Client: The target is a HicB family protein from Synergistota: MEKEYVYPAVLAFGYDEGRLWAANFVGLSGCWVEGEDREDVIKRAPEVLKEYLKCCIEAEWPIPGPPKADDLEAADVGEVIIVKCRI

The starting design is a 90-residue minibinder: GRLTFAERFFALQALAQARRGDRRLTRSDRRRIRRHVRDPDRIAELLDRLERAEQALLAAGESGDAEAVREAYRALRRTQQEVEEEILRQ

Predicted structure:
């Protein structure tokens, strides 16, 4: 039986060396996706989240619960998007 | 624990390949990455630094200082690049 995972990510334009967008899954240390196109980053985010969680499952790590999106929005570090995947 | 950080490195290796090449990882690739950590103490240290950079970004956001947010974000991105480079060395 598949399980749905729902995590917020902070989407921001991280331009210092180029024009890259990044979606950072705050709370899932080391889980991020980047690209030159904002919509492409959003489109790829579910697969990156899925691969991260699959690795956690294979390694038998505890999977951290999602932070609350409201808390991330209050921190005002970027646009918050909600990302879903099924495993 | 330190093993917990090393285990998270396996996920970072899989994600790095997907991020850079839009390449799908096979079951064999994931197994190989999981078992081939050359320097787990160094990886744990890098993951600690990454987590601290992520927390610093949130703290800067809470401060309301736009320049602090920008600098914290830049530091996070640089740390992410260091993690990517170390993954490639493994």

How does it sit?

Consultant: Every structure and outcome here comes from computation, not measurement. Binder helix 1 lies against the target's Gly30, Trp32, Val48, Tyr52 and Trp61. Helix 2 makes a salt bridge to target Glu58, helix 3 meets Val26 and Ser29, and helix 4 reaches Ala12, Asp16, Asn24, Trp32 and Glu34.

Client: What does L3I do to the binder?

Consultant: Leu3, in helix 1, only grazes target Trp61. The calculation disfavors the swap, and the variant has no reliable pose. So faint a contact hardly explains that.

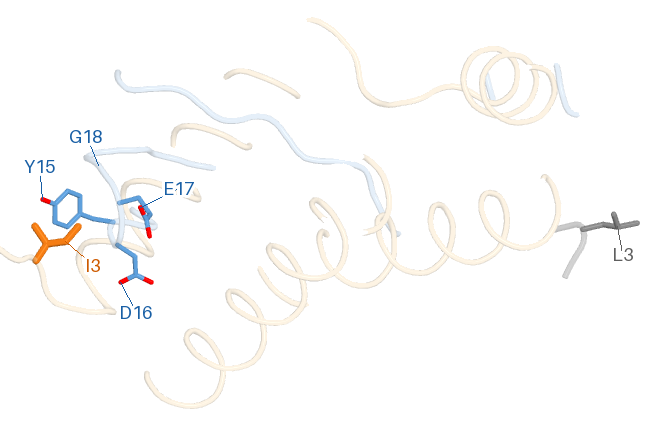
L3I overlaid on the earlier pose near target Tyr15 to Gly18, with the old side chain gray, the new one orange and target residues blue. In every panel, a dashed line is a polar contact in that particular model; some don't hold up in repeat predictions, and the text doesn't count them.

Client: And I43Q, in helix 3?

Consultant: Ile43 has no lasting contact with the target. This swap is strongly disfavored, leaving the placement uncertain. Perhaps a polar glutamine disturbs the binder's own packing.

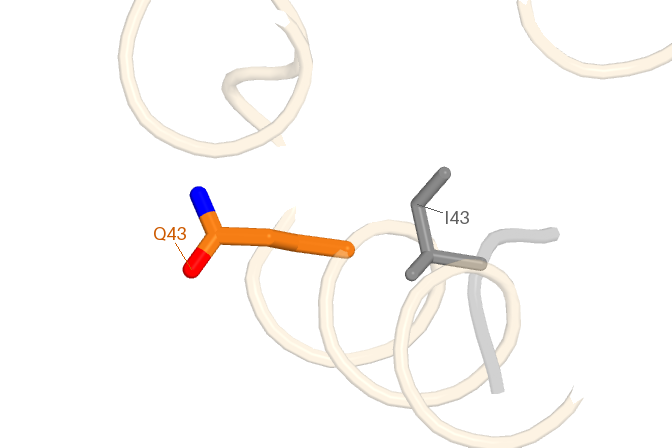
I43Q overlaid on the earlier pose, with no target residue near enough to draw.

Client: What about F9M, in helix 1?

Consultant: Phe9 also lacks a regular target partner. The calculation comes down heavily against methionine and finds no dependable pose. The rigid ring may help shape the helix's packing.

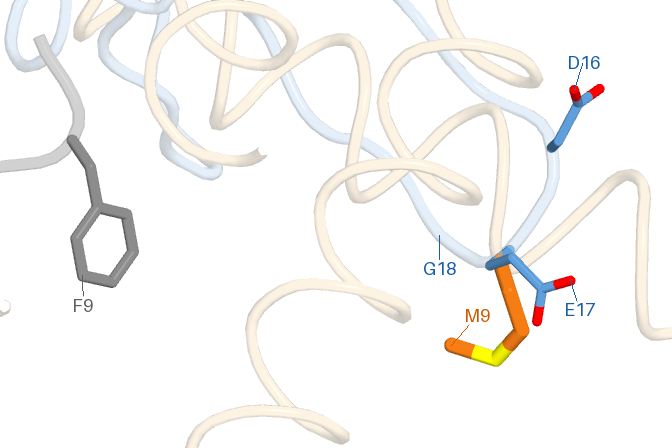
F9M overlaid on the earlier pose near target Asp16, Glu17 and Gly18.

Client: How does R77Y fare?

Consultant: Arg77, in helix 4, forms a salt bridge with target Glu34. Tyrosine is strongly disfavored, with no clear docking position, probably because it cannot supply that positive charge.

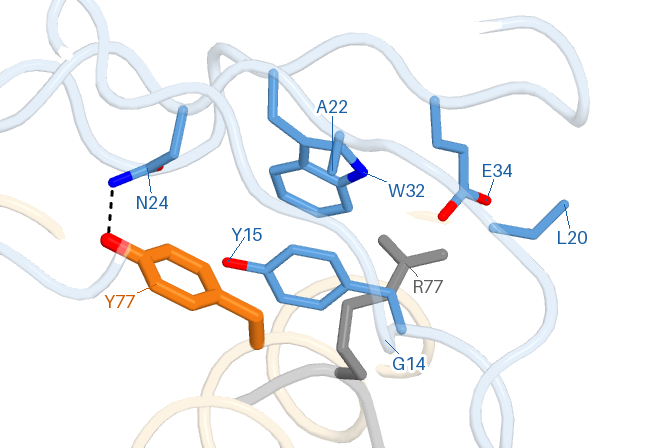
R77Y with target Tyr15, Trp32 and Glu34.

Client: Does L58E change anything?

Consultant: Leu58, in helix 3, rests on target Val26. The variant is disfavored by a wide margin and cannot be placed with confidence. A negative charge may be costly beside that nonpolar side chain.

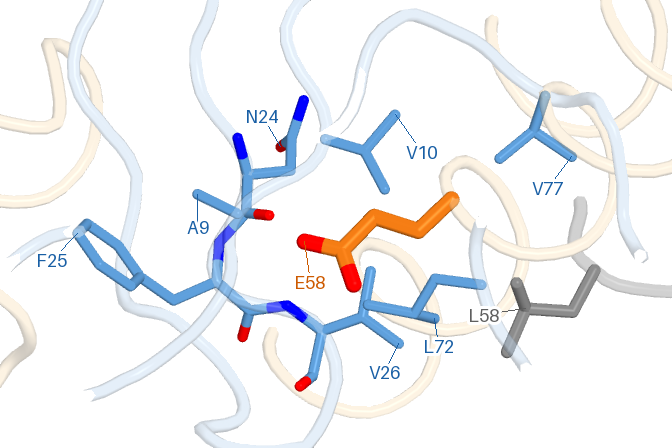
L58E overlaid on the earlier pose near target Phe25 and Val26.

Client: What happens with Q80F?

Consultant: Gln80, in helix 4, hydrogen bonds to target Asn24 and leans on Trp32. The calculation strongly disfavors phenylalanine, and the pose becomes unreliable. The ring is bulkier and cannot replace that hydrogen bond, which likely matters.

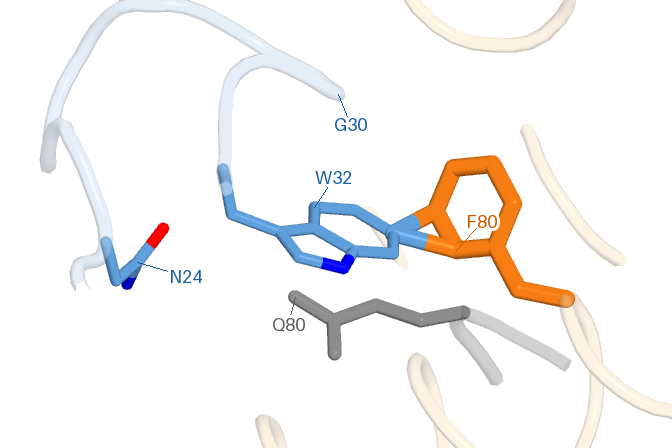
Q80F with target Asn24, Gly30 and Trp32.

Client: And A6L together with R74K?

Consultant: Ala6, in helix 1, has no consistent target contact, while Arg74, in helix 4, packs against and forms a salt bridge with target Asp16. The pair is heavily disfavored and yields no trustworthy pose. Neither swap can be blamed individually.

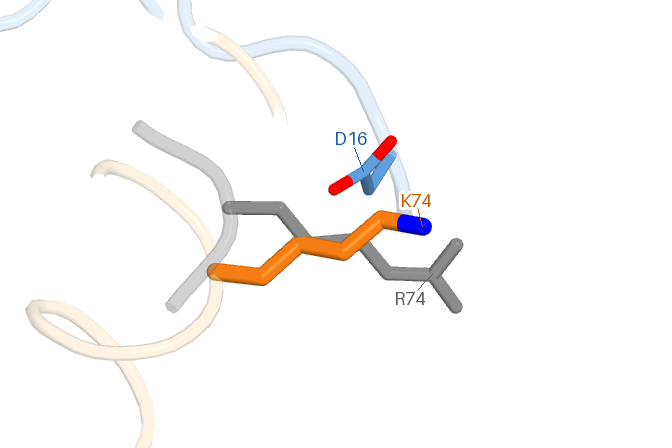
R74K overlaid on the earlier pose near target Asp16.

Client: What about D29Q, in helix 2?

Consultant: Asp29 makes no sustained contact with the target. The calculation favors this variant, which replaces the start as the incumbent, the best design so far. Gln29 merely brushes target Trp61, but binder Ala6 gains contact with Glu51, Phe10 with Tyr52, and Arg74 with Tyr15. The benefit seems indirect: removing a negative charge may let helix 1 settle differently on this acidic target.

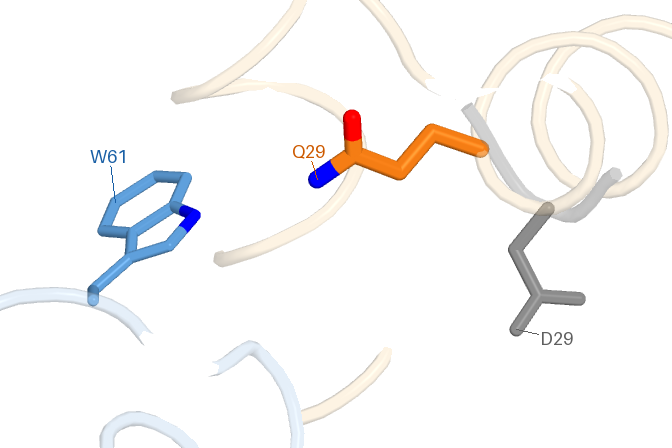
D29Q near target Trp61, with the old binder overlaid on the new pose.

Client: On that incumbent, what does F10E do?

Consultant: Phe10, in helix 1, nestles among target Tyr52, Cys55, Cys56 and Trp61. Glutamate is strongly disfavored, and no convincing pose remains. It presumably trades a well-fitting ring for a charge in a hydrophobic patch.

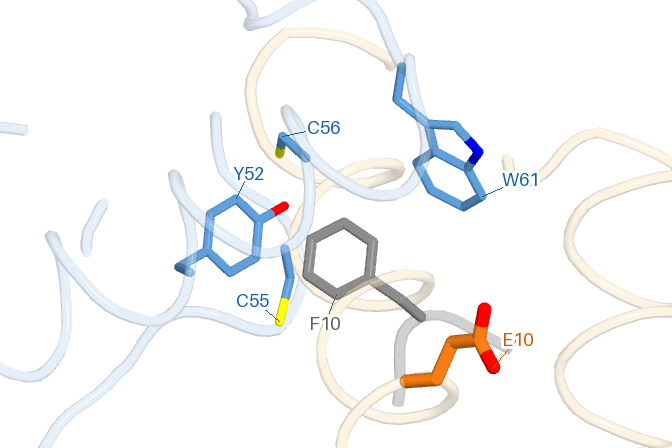
F10E overlaid on the earlier pose near target Tyr52, Cys55, Cys56 and Trp61.

Client: How about Y73F?

Consultant: Tyr73, in helix 4, lies against target Ala12 and Tyr15. The calculation disfavors the swap sharply and leaves the docking unresolved. Only the hydroxyl is removed, suggesting a polar role that those packing contacts don't reveal.

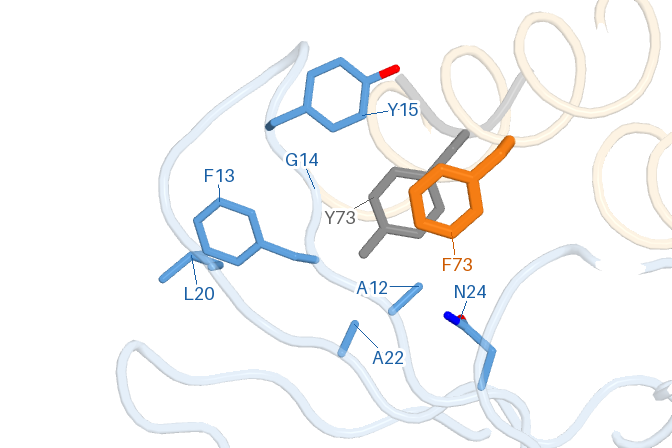
Y73F with target Ala12, Tyr15 and Asn24.

Client: And L50I, in helix 3?

Consultant: Leu50 skims target Gly30 and Trp32. The calculation is about indifferent, so the incumbent stays. Ile50 packs against Trp32 and helix 4 picks up Glu17, but binder Phe10 loses Tyr52, and Glu54 trades Ser29 packing and a Gly30 hydrogen bond for contact with Val26. Gains and losses may cancel.

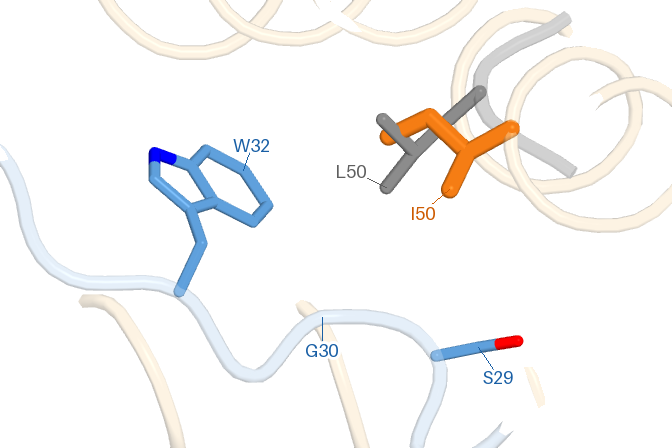
L50I with target Ser29, Gly30 and Trp32.

Client: What does E54Y do?

Consultant: Glu54, in helix 3, sits against target Ser29 and hydrogen bonds to it and to the Gly30 backbone. Tyrosine is disfavored. It only grazes Asn24, Leu28 and Ser29. Binder Phe5 and Phe9 find new partners, but Phe10 loses Tyr52 and Cys56. Losing the hydrogen bonds to that loop probably lets the binder shift.

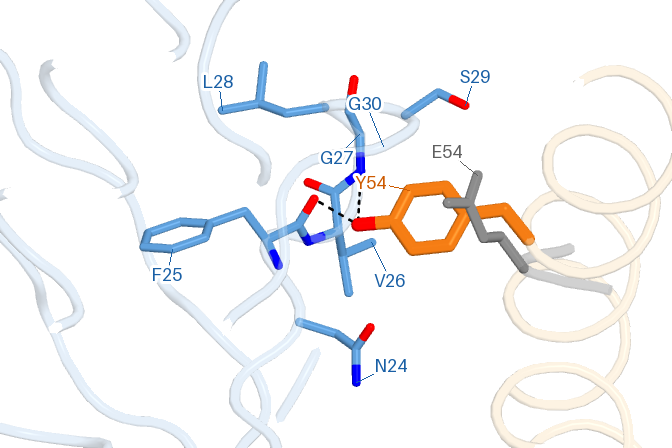
E54Y with the target stretch from Asn24 to Gly30.

Client: What about A6L with R30V?

Consultant: Ala6 now touches target Glu51, while Arg30, in helix 2, no longer has a stable partner. The calculation favors the pair, making this the incumbent. Leu6 reaches both Glu51 and Tyr52, and Val30 stays off the target. Binder Arg2 gains a hydrogen bond to the Trp32 backbone, while Glu84 loses its packing on Trp32. Leucine may fill the space better, but the credit cannot be divided.

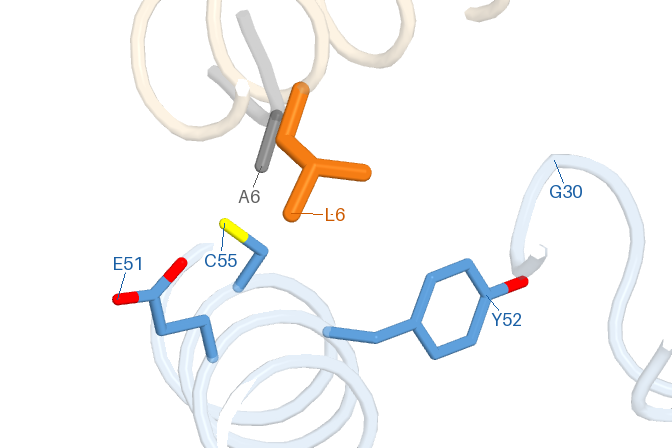
A6L with target Glu51, Tyr52 and Cys55.

Client: And R74K by itself?

Consultant: Here Arg74 has only glancing contact with target Asp16 and Glu17. The swap is neither favored nor disfavored, and is not kept. Lys74 rests on Tyr15. With no salt bridge to lose, either positive residue seems to serve.

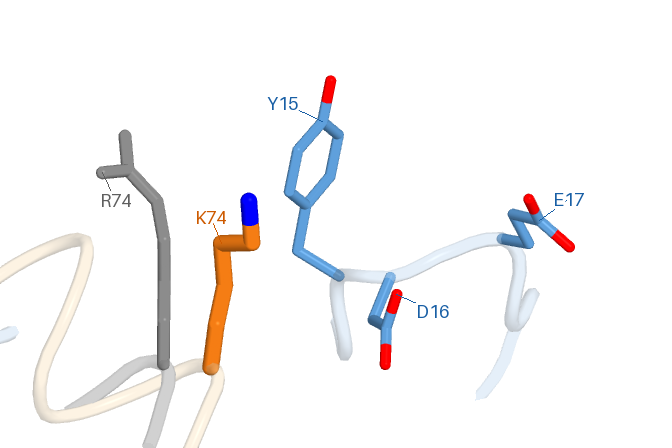
R74K with target Tyr15, Asp16 and Glu17.

Client: How does L3I fare on this incumbent?

Consultant: Leu3 now brushes target Glu51. The calculation sees little difference, so leucine stays. Ile3 brushes the same residue. Since this swap is disfavored in the starting design, its effect appears to depend on its surroundings.

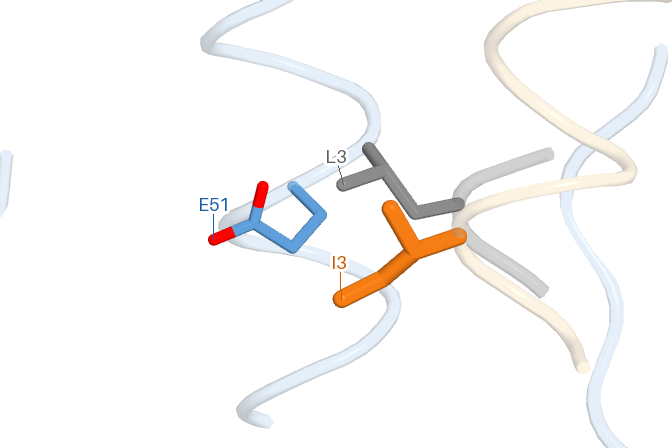
L3I with target Glu51.

Client: What about R2S with Y73L?

Consultant: Arg2, in helix 1, hydrogen bonds to the backbone of target Gly30 and Trp32. Tyr73 now packs against Ala12 and Val77 and hydrogen bonds to Asn24. Together the swaps are strongly disfavored. Ser2 loses touch with the target, Leu73 contacts only Tyr15, and binder Arg77 gains Asp16. Either swap could be responsible, though Y73F also points to a need for the hydroxyl.

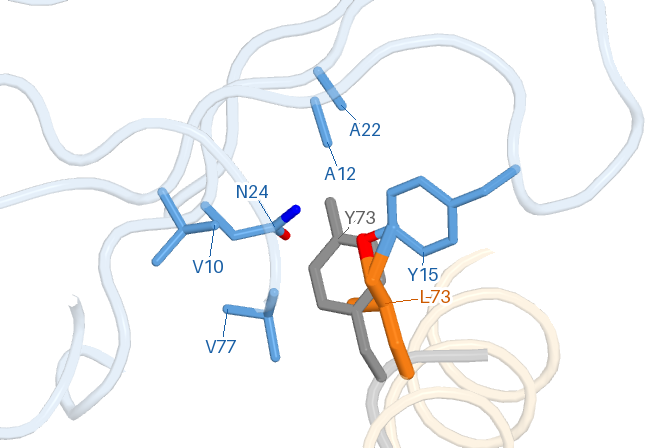
Y73L with target Ala12, Tyr15, Asn24 and Val77.

Client: And L50Q with Q80V?

Consultant: Leu50 just skims target Ser29, while Gln80 still holds Asn24 and Trp32. The calculation heavily disfavors this variant and settles on no reliable pose. Losing the Asn24 hydrogen bond would fit the Q80F result, but L50Q may contribute.

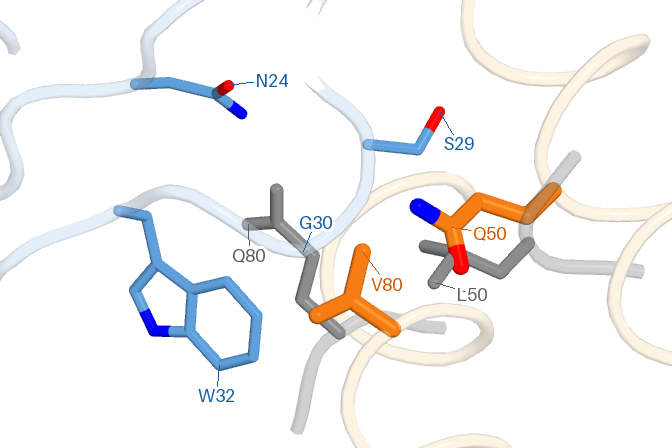
Q80V and L50Q with target Asn24, Ser29, Gly30 and Trp32.

Client: What does F9M do in this setting?

Consultant: Phe9 now lies over target Ser29 and Gly30. Methionine is disfavored and moves to Trp32. Binder Phe10 gains Ala59, and Gln13 exchanges Trp61 for a hydrogen bond to the Ser29 backbone, while Tyr73 loses Asn24 and Val77. Both F9M results suggest that the ring helps seat the binder.

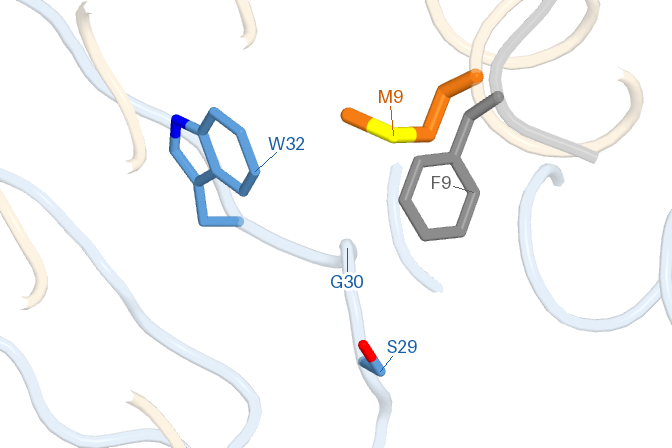
F9M with target Ser29, Gly30 and Trp32.

Client: And L58H?

Consultant: Leu58 still rests on target Val26. The calculation strongly favors histidine, and the variant becomes the incumbent. His58 itself has no persistent target contact. Binder Arg2 trades its Trp32 backbone bond for packing on Val48, Tyr73 trades Ala12 for Val10, Glu84 gains a hydrogen bond to Trp32, and Val69 loses Val77. The gain may come from that resettling. Given L58E, a mostly neutral polar residue seems to suit this position where an acid does not, though the backgrounds differ.

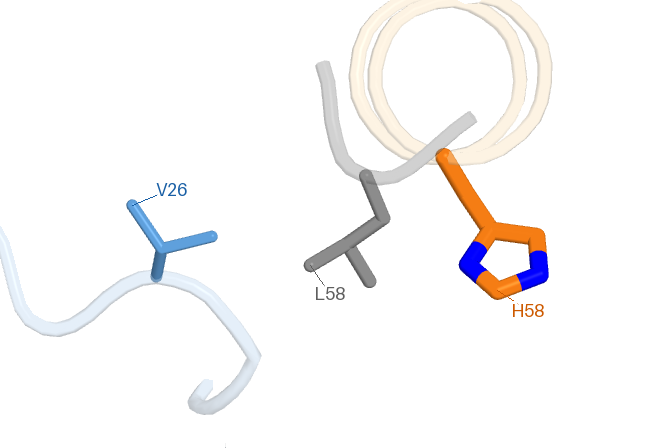
L58H with target Val26.

Client: Which design comes out best overall?

Consultant: That one, carrying A6L, D29Q, R30V and L58H. It is strongly favored over the start, and its predicted interface is confident: GRLTFLERFFALQALAQARRGDRRLTRSQVRRIRRHVRDPDRIAELLDRLERAEQALHAAGESGDAEAVREAYRALRRTQQEVEEEILRQ

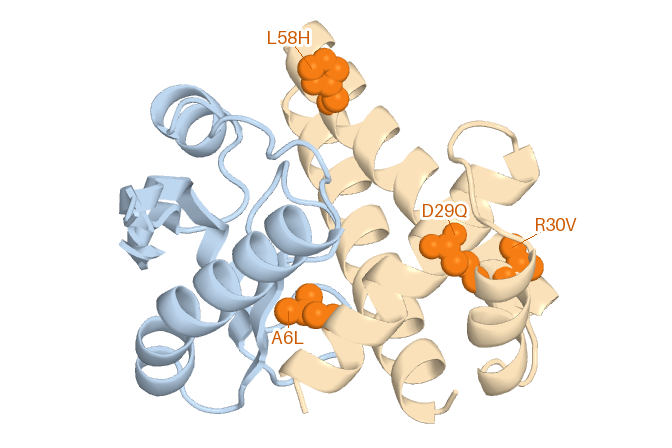
The final complex, with the target pale blue, the binder pale orange and the side chains that differ from the start as orange spheres.

Client: So what does this target want from a binder?

Consultant: The predictions favor a hydrophobic face on helix 1. Binder Phe10 fills the patch formed by target Tyr52, Cys55, Cys56 and Trp61, and Phe9 covers Ser29 and Gly30. Leu6 lies against Glu51 and Tyr52, though it is never tested alone.

Helices 3 and 4 supply specific polar partners: binder Tyr73 and Gln80 hydrogen bond to target Asn24, Arg77 pairs with Glu34, and Glu54 hydrogen bonds to Ser29. At the margins, the predictions favor glutamine at binder position 29 and histidine at 58, apparently through indirect effects.

They argue against an acid at binder position 10 or 58, methionine at 9, removing the hydroxyl at 73, and aromatic replacements at 54, 77 or 80. Even a residue off the interface, such as Ile43, can be costly to change, and a swap's predicted effect can shift with the design around it.